# A nanobody against a glycosyl hydrolase 108 family protein

The surface this nanobody covered was a largely helical patch, with bordering loops, on a glycosyl hydrolase 108 family protein from Pseudomonadota. Structures and outcomes alike were computed, with each effect resting on how a predicted interface was rated rather than on any measurement.

Target sequence: MTYRYSVSFIHAIHYLLPAEGGYVNNPHDTGGQTKLGISQRSYPHLNIAALTEDDATEIYYRDFWLKAGCDKLPAGISLAVFDAAVQHGIKPAVQQLQQALAVLDDGVIGPDTLNAVEAFAPQYLFIRLLNRRALTYARIIAVNPTQKAFLSGWFNRLDKLTSAVLEVL

Starting nanobody: QVQLAESGGGLVQPGGSLRLSCSASGGFSIIYIMGWYRQAPGKQRELVASIEMGASGNTNYADSVKGRFTISRDNVEKRVYLEMNNLKPEDTAVYYCNALRYNTEYWGQGTQVTVSS

Predicted complex (target, then binder):
């Protein structure tokens, strides 16, 4: 009785784990060790150095996929929201979805949000989600342009995300 | 609102080391980037080092400090550090912490670093 991951989540995690990189231990980072995007500080009871991909998968499933409501979203859209949740946080990711849908952006996946998703052509919704991510990046840099060095990396991530979403959309 | 608290500045001889610390408190909203800027008398404020507060933790450094300065972070506590090694008189400045959010940024009050023989 150990099955619990959907095909959509399996696809999403195979995209995400390479994007989050490997093991990092920086003695000046009080968060300590980081592996597969999981930090010792965020999970103090874990041995980060011994963290397996299966361990990281369960953390991303529990703390991001489910908390962002991705299990309730169509294939592809779920991946886009999941990636935003990992990069920007749960609430901002759900708000980006709601803004793309033009519904109340309270940061919680409810019936109004789900009905709006059902009514949207998935390819078009994904394009609107990409635009919301890009707008977020642009507004961050508009506030402080001296941080523009990060733009390349942010858009490289969007390119990889786009490829992964189009595989299942 | 976010408040930034800086510490670790001081007077040091050339070749010496200092470690700056900055913590962000207040608010529940995401901070995307934190960083250190510096301003010497008569000069414009310049970026020294910055770091993404998300999982990737990518860094960026001014050319003048690469190999000598290291930025690091605690993304749970929203804190950043600047380890400054092999300090030179040209590094003398007020160092400011910055926190960058979607729609605004916050600055610390600055901490003086003086490199003098």
């Amino acid at each position: 009785m150990t099955y619990r991951y959907s095909v959509s989540f399996i696809h999403a995690i195979h995209y995400l784990l390479p994007a989050e990189g490997g093991y990092v231990n920086n003695p000046h980072d009080t968060g300590g060790q980081t592996k597969l995007g999981i930090s010792q500080r965020s999970y103090p009871h874990l041995n980060i150095a011994a963290l397996t991909e299966d361990d990281a998968t369960e953390i991303y499933y529990r703390d991001f996929w489910l908390k962002a409501g991705c299990d309730k979203l169509p294939a592809g859209i779920s991946l886009a929201v999941f990636d935003a949740a990992v990069q920007h946080g749960i609430k901002p990711a759900v708000q980006q979805l709601q803004q793309a849908l033009a519904v109340l952006d309270d940061g919680v996946i409810g019936p109004d949000t789900l009905n709006a998703v059902e009514a949207f052509a998935p390819q078009y919704l994904f394009i609107r989600l990409l635009n919301r991510r890009a707008l977020t990046y642009a507004r961050i840099i508009a506030v402080n342009p001296t941080q523009k060095a990060f733009l390349s990396g942010w858009f490289n991530r969007l390119d990889k995300l786009t490829s992964a979403v189009l595989e299942v959309l | 609102q976010v408040q930034l608290a800086e510490s670790g500045g001081g007077l040091v001889q050339p070749g010496g080391s200092l470690r700056l610390s900055c913590s962000a408190s207040g608010g529940f909203s995401i901070i995307y980037i934190m960083g250190w800027y510096r301003q010497a008398p008569g000069k414009q404020r310049e970026l020294v080092a910055s770091i993404e507060m998300g999982a990737s933790g990518n860094t960026n450094y001014a050319d003048s400090v690469k190999g000598r300065f290291t930025i690091s972070r605690d993304n749970v506590e929203k804190r950043v550090y600047l380890e400054m090694n092999n300090l030179k008189p040209e590094d003398t400045a007020v160092y400011y912490c910055n926190a960058l959010r979607y729609n605004t940024e916050y600055w610390g009050q600055g901490t003086q670093v003086t490199v003098s023989s």

Residues were numbered sequentially along each chain, without an antibody numbering scheme. The nanobody's CDR loops and part of its framework met a stretch of the target from Thr136 to Trp154, with further contacts at target residues including Arg41 and His88. Each variant was built on the best design so far, the reference, and compared with it.

## Serine 50 to arginine

With serine 50 to arginine in CDR2, engagement with the target was predicted to be severely impaired. The serine had hydrogen-bonded to the target's Gln147, whereas the variant could not be placed reliably. A long, charged side chain probably did not fit this small polar site.

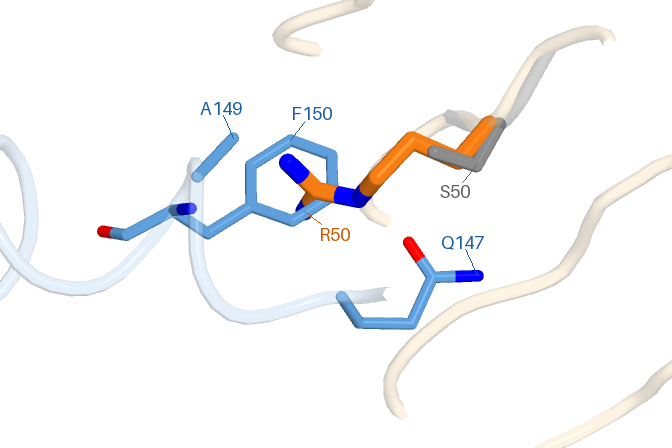
Serine 50 to arginine, laid onto the reference pose by target Gln147, Ala149 and Phe150, with the old side chain gray, the new orange and target residues blue. In every panel, a dashed line is a polar contact in that particular model; the text follows the consensus of the predictions, so the two can differ.

## Asparagine 98 to glutamine

Swapping asparagine 98 to glutamine in CDR3 left a much weaker predicted binder. The asparagine had only grazed the target's Asn144, yet one extra methylene left no dependable model of the complex. So faint a contact did not explain the loss.

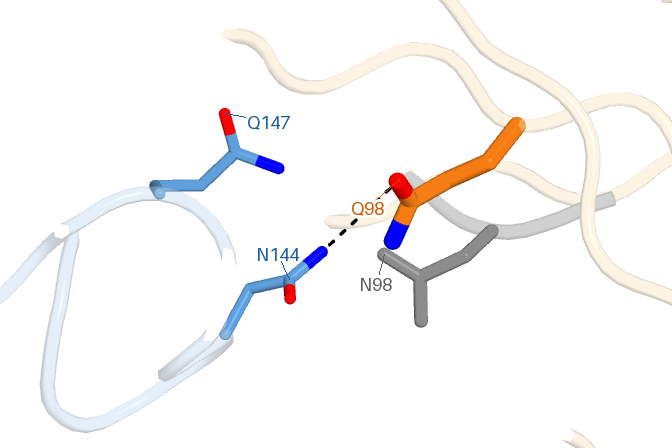
Asparagine 98 to glutamine, with target Asn144 and Gln147.

## Alanine 55 to methionine, asparagine 103 to aspartate

The short version for alanine 55 to methionine with asparagine 103 to aspartate: better predicted binding. In CDR2, the alanine had just brushed the target's Glu20 and Gly37. Methionine reached a hydrophobic cluster of target Ile38, Tyr60, Phe64 and Val86, and its backbone hydrogen-bonded to that of Val86. In CDR3, position 103 stayed at the fringe of target Val143, with the aspartate also approaching Arg139.

Burial of the methionine was the more visible explanation, though a favorable charge may have contributed. Both substitutions entered the reference.

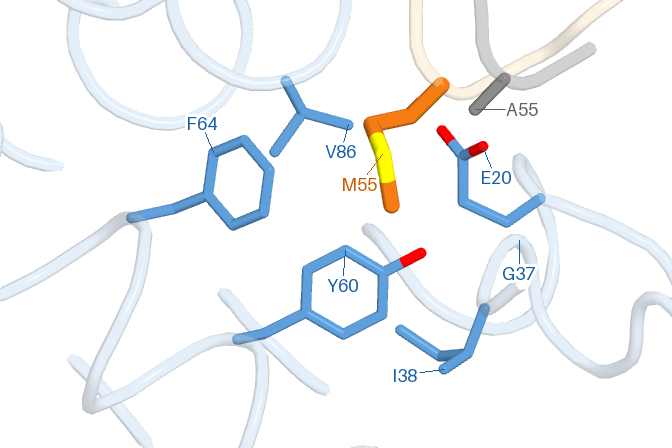
Alanine 55 to methionine, with target Glu20, Gly37, Ile38, Tyr60, Phe64 and Val86.

## Isoleucine 33 to histidine, tyrosine 102 to arginine

When isoleucine 33 to histidine and tyrosine 102 to arginine were introduced, the modelled complex was far weaker, with no trustworthy arrangement. Ile33, in CDR1, had nestled against the target's Gln147, Phe150 and Trp154, while Tyr102, in CDR3, had rested on its Arg139. A polar ring beside the aromatics or repulsion between arginines could each have hurt.

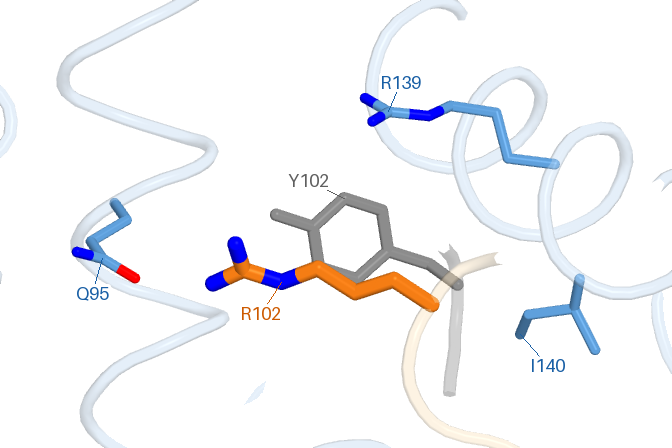
Tyrosine 102 to arginine, laid onto the reference pose by target Gln95, Arg139 and Ile140.

## Isoleucine 33 to asparagine, threonine 59 to lysine

With isoleucine 33 to asparagine and threonine 59 to lysine, predicted engagement dropped sharply. Asn33 hydrogen-bonded to the target's Gln147 but gave up the isoleucine's contacts with Phe150 and Trp154. Position 59, in CDR2, remained peripheral.

The binder's Tyr37 and Ser50 also lost their hydrogen bonds to Gln147, while its Leu47, Asn58 and Asn60 gained contacts. The new interactions apparently did not repay those losses.

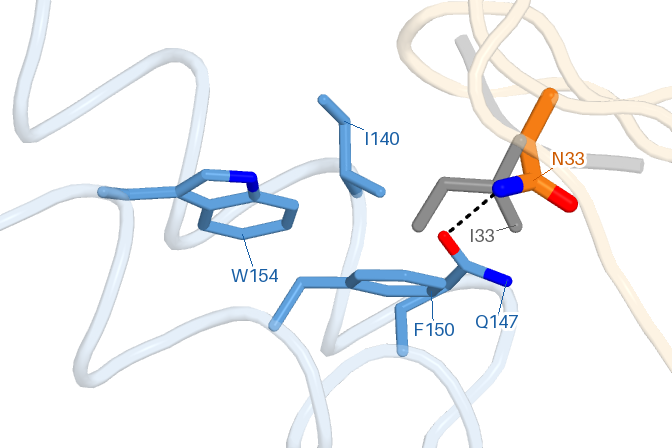
Isoleucine 33 to asparagine, with target Ile140, Gln147, Phe150 and Trp154.

## Leucine 100 to lysine, arginine 101 to serine

Swapping leucine 100 to lysine and arginine 101 to serine made for a far weaker predicted binder, whose position was unresolved. Leu100, in CDR3, had sat among the target's Ile140, Val143, Asn144 and Gln147, while Arg101 had made only glancing contact. Putting a charge in the leucine's partly hydrophobic seat was the likelier cause, though neither substitution was tried alone.

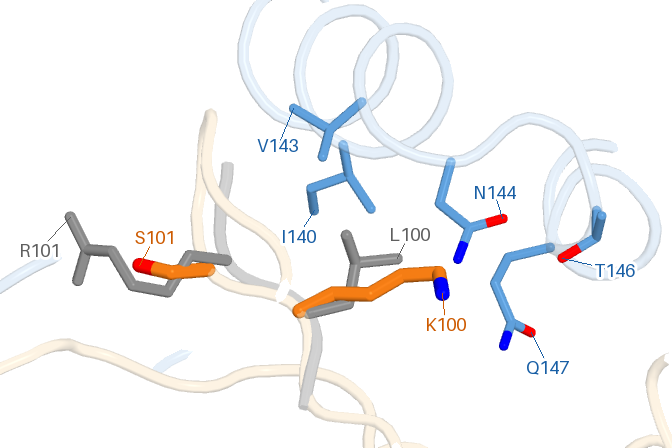
Leucine 100 to lysine and arginine 101 to serine, laid onto the reference pose by target Ile140, Val143, Asn144, Thr146 and Gln147.

## Isoleucine 33 to leucine, aspartate 103 to serine

For isoleucine 33 to leucine with aspartate 103 to serine, the forecast was much worse binding, and no reliable complex emerged. Leucine preserved the hydrophobicity but moved the branch point, so shape may have mattered against the target's Phe150 and Trp154. Alternatively, removing the negative charge near target Arg139 may have been costly.

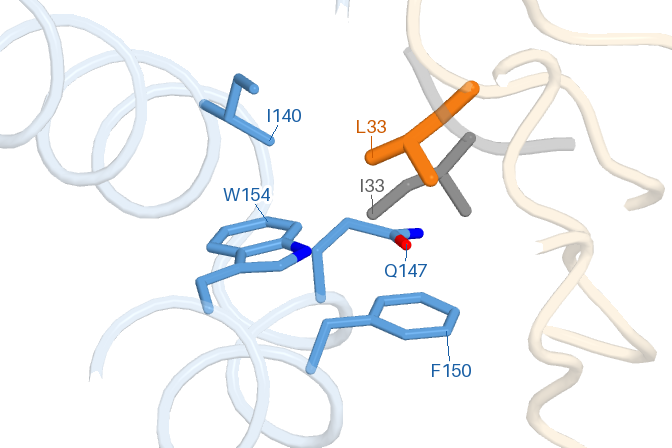
Isoleucine 33 to leucine, with target Ile140, Gln147, Phe150 and Trp154.

## Asparagine 98 to lysine, aspartate 103 to serine

When asparagine 98 to lysine and aspartate 103 to serine came in together, the predicted complex was much weaker and its geometry uncertain. Both original residues had touched the target only lightly. Lysine, like glutamine, lengthened position 98, suggesting limited room or a role in shaping CDR3, but the serine clouded that reading.

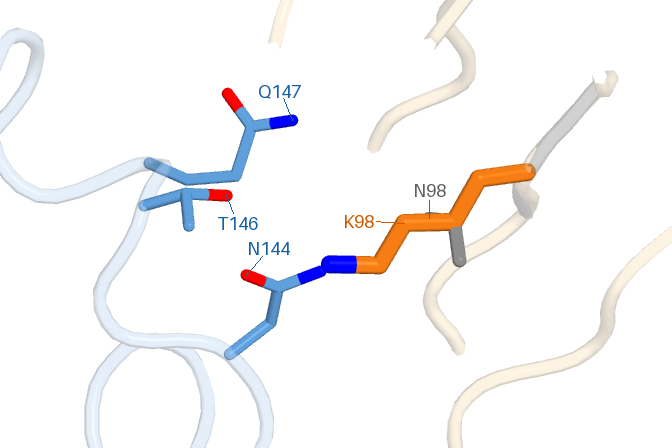
Asparagine 98 to lysine, laid onto the reference pose by target Asn144, Thr146 and Gln147.

## Tyrosine 32 to arginine, leucine 100 to phenylalanine

With tyrosine 32 to arginine and leucine 100 to phenylalanine, engagement was expected to suffer badly, and the binder found no convincing placement. Tyr32, in CDR1, had lain against the target's His88, Thr136 and Ile140, the last shared with the binder's Leu100. Arginine removed an aromatic ring, while phenylalanine may have overfilled the leucine's site.

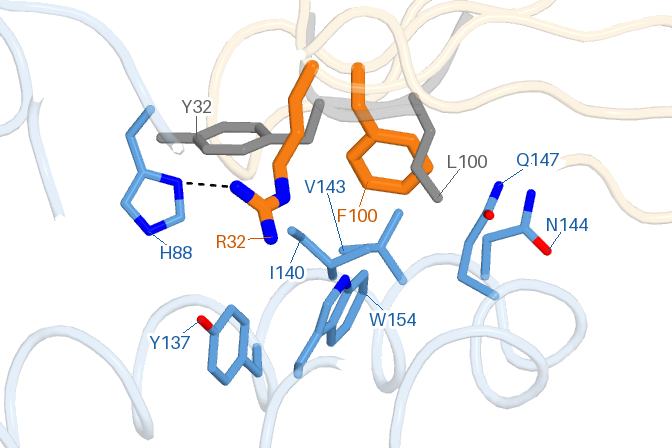
Tyrosine 32 to arginine and leucine 100 to phenylalanine, with target His88, Tyr137, Ile140, Val143, Asn144, Gln147 and Trp154.

## Isoleucine 51 to phenylalanine, aspartate 103 to threonine

Swapping isoleucine 51 to phenylalanine and aspartate 103 to threonine left a far poorer predicted binder, with no credible docking. Ile51, in CDR2, had merely skimmed the target's Phe150, and Asp103 its Arg139 and Val143. These contacts explained little, although every replacement of Asp103 so far had accompanied a large loss.

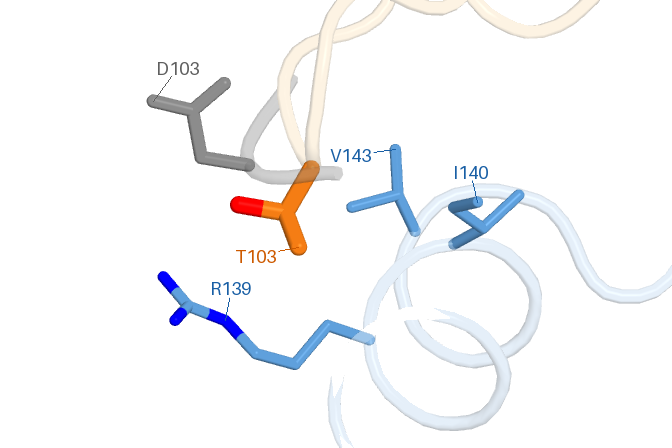
Aspartate 103 to threonine, laid onto the reference pose by target Arg139, Ile140 and Val143.

## Tyrosine 102 to glutamate

In brief, tyrosine 102 to glutamate meant better predicted binding. The tyrosine had simply leaned on the target's Arg139. Glutamate kept that contact, added a salt bridge to it, and both touched and hydrogen-bonded to target Thr136, although the binder's Ser50 lost contact with Phe150.

This substitution came alone, so the credit was its own. Charge complementarity was the natural inference, and it also fitted the earlier loss with arginine here. Glu102 joined the reference.

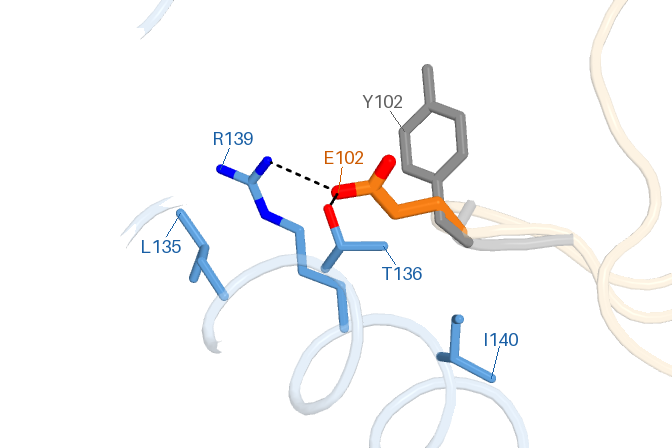
Tyrosine 102 to glutamate, with target Leu135, Thr136, Arg139 and Ile140.

## Glutamate 52 to lysine, threonine 104 to leucine

When glutamate 52 to lysine and threonine 104 to leucine were introduced, the computed complex weakened greatly and lacked a dependable pose. Glu52, in CDR2, had lain along the target's Phe150 and hydrogen-bonded to its Trp154, while Thr104, in CDR3, had scarcely reached Val143. Lysine cannot accept a hydrogen bond from the tryptophan ring, making it the stronger suspect.

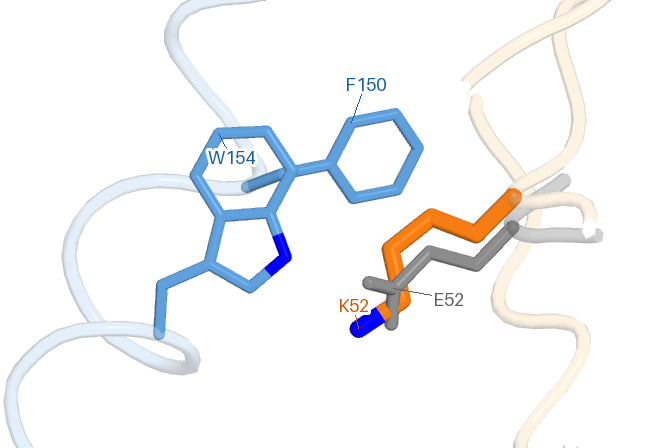
Glutamate 52 to lysine, with target Phe150 and Trp154.

## Serine 56 to proline

With serine 56 to proline in CDR2, predicted engagement was essentially preserved. The serine had hovered by the target's Glu20 and Gln87, and proline settled more closely against Glu20. The loop seemed to tolerate the rigid ring without profiting, and the reference kept its serine.

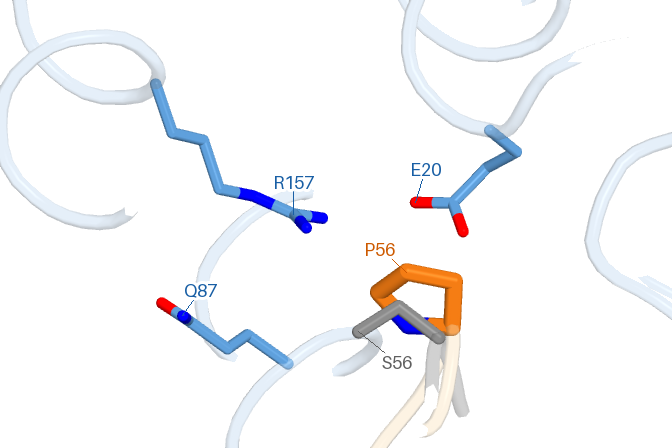
Serine 56 to proline, with target Glu20, Gln87 and Arg157.

## Tyrosine 32 to phenylalanine, arginine 101 to glycine

Swapping tyrosine 32 to phenylalanine and arginine 101 to glycine gave a stronger predicted binder. Phe32 retained the contacts with target His88, Thr136 and Ile140, suggesting that the hydroxyl was dispensable. Gly101, like the arginine, stayed at the margin of target Ile140 and Val143.

The unchanged contacts did not account for the gain. Losing a positive charge near target Arg139 or freeing the loop might have helped, but neither substitution was isolated. Both were carried forward.

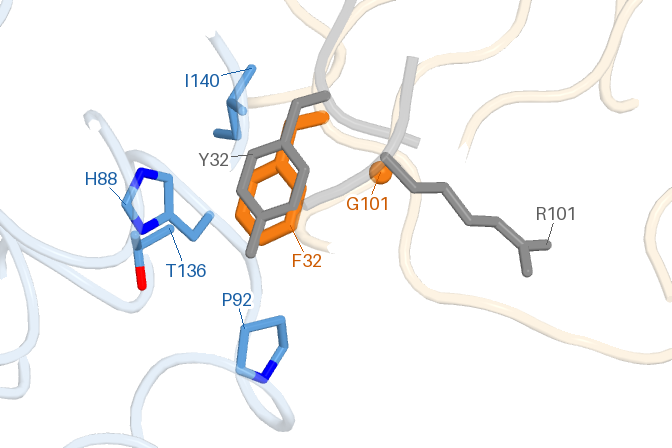
Tyrosine 32 to phenylalanine and arginine 101 to glycine, with target His88, Pro92, Thr136 and Ile140.

## Isoleucine 33 to arginine, glycine 101 to proline

The verdict on isoleucine 33 to arginine with glycine 101 to proline: far worse predicted binding. Arg33 still met the target's Phe150 and Trp154 and hydrogen-bonded to Gln147, while Pro101 only grazed Ile140. However, the binder's Leu100 came away from target Ile140 and Val143, and its Glu52 from Phe150.

Fresh contacts from the binder's Phe32, Glu52 and Met55 did not compensate. Either the longer side chain or the stiffer loop could have dislodged the central packing.

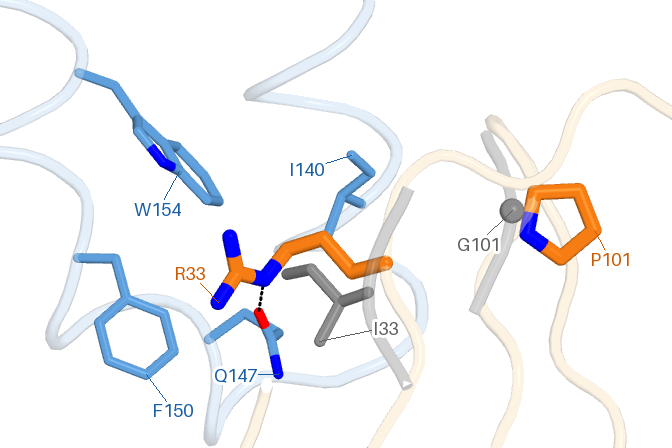
Isoleucine 33 to arginine and glycine 101 to proline, with target Ile140, Gln147, Phe150 and Trp154.

## Threonine 59 to leucine

When threonine 59 to leucine was introduced, the modelled complex was about as tight as before. Both residues only brushed the target's Phe150, and the reference kept its threonine. This tolerance hinted that Asn33, rather than Lys59, had driven the earlier paired loss.

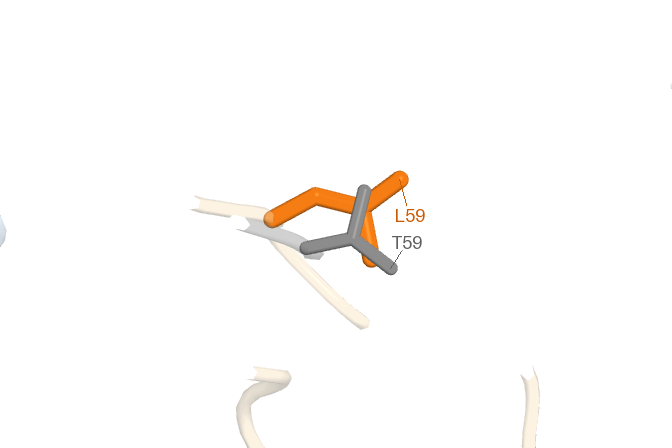
Threonine 59 to leucine, with no target residue close enough to be drawn.

## What this target wanted from a binder

The best design carried Phe32, Met55, Gly101, Glu102 and Asp103. It was predicted to bind far better than the starting nanobody, through a confidently modelled interface.

Final nanobody: QVQLAESGGGLVQPGGSLRLSCSASGGFSIIFIMGWYRQAPGKQRELVASIEMGMSGNTNYADSVKGRFTISRDNVEKRVYLEMNNLKPEDTAVYYCNALGEDTEYWGQGTQVTVSS

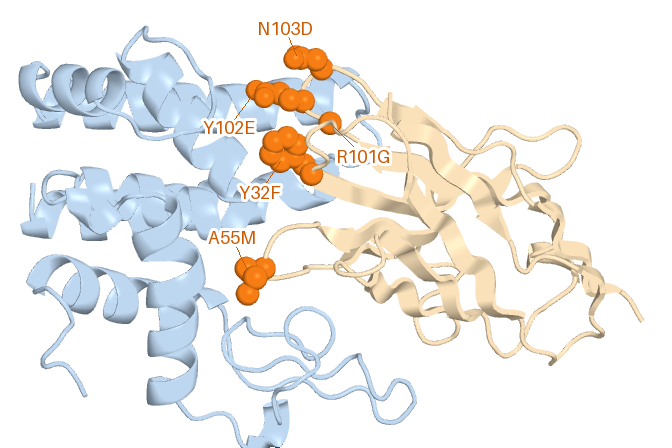
The final complex, with the target pale blue, the binder pale orange and side chains that differ from the start as orange spheres.

The predictions favored a closely fitted hydrophobic center: an aromatic ring at binder position 32 against target His88 and Ile140, isoleucine at 33 against Phe150 and Trp154, and leucine at 100 against Ile140 and Val143. Methionine at 55 extended this packing to the target's cluster around Phe64 and Val86.

Around that center, they favored a small hydrogen-bonding residue at binder position 50 for target Gln147 and an acceptor at 52 for Trp154. The binder's unaltered Tyr37 and Glu105 held the target's loop at Asn144. Beside target Arg139, the preference was for negative charge, most clearly glutamate at binder position 102, with aspartate at 103 and glycine at 101 supported only in combination.

The predictions argued against lengthening binder residues 50 or 98, replacing Ile33 or Leu100, and adding positive charge at the interface, though much of that evidence came from paired substitutions. Proline at 56 and leucine at 59 were tolerated but brought no predicted benefit.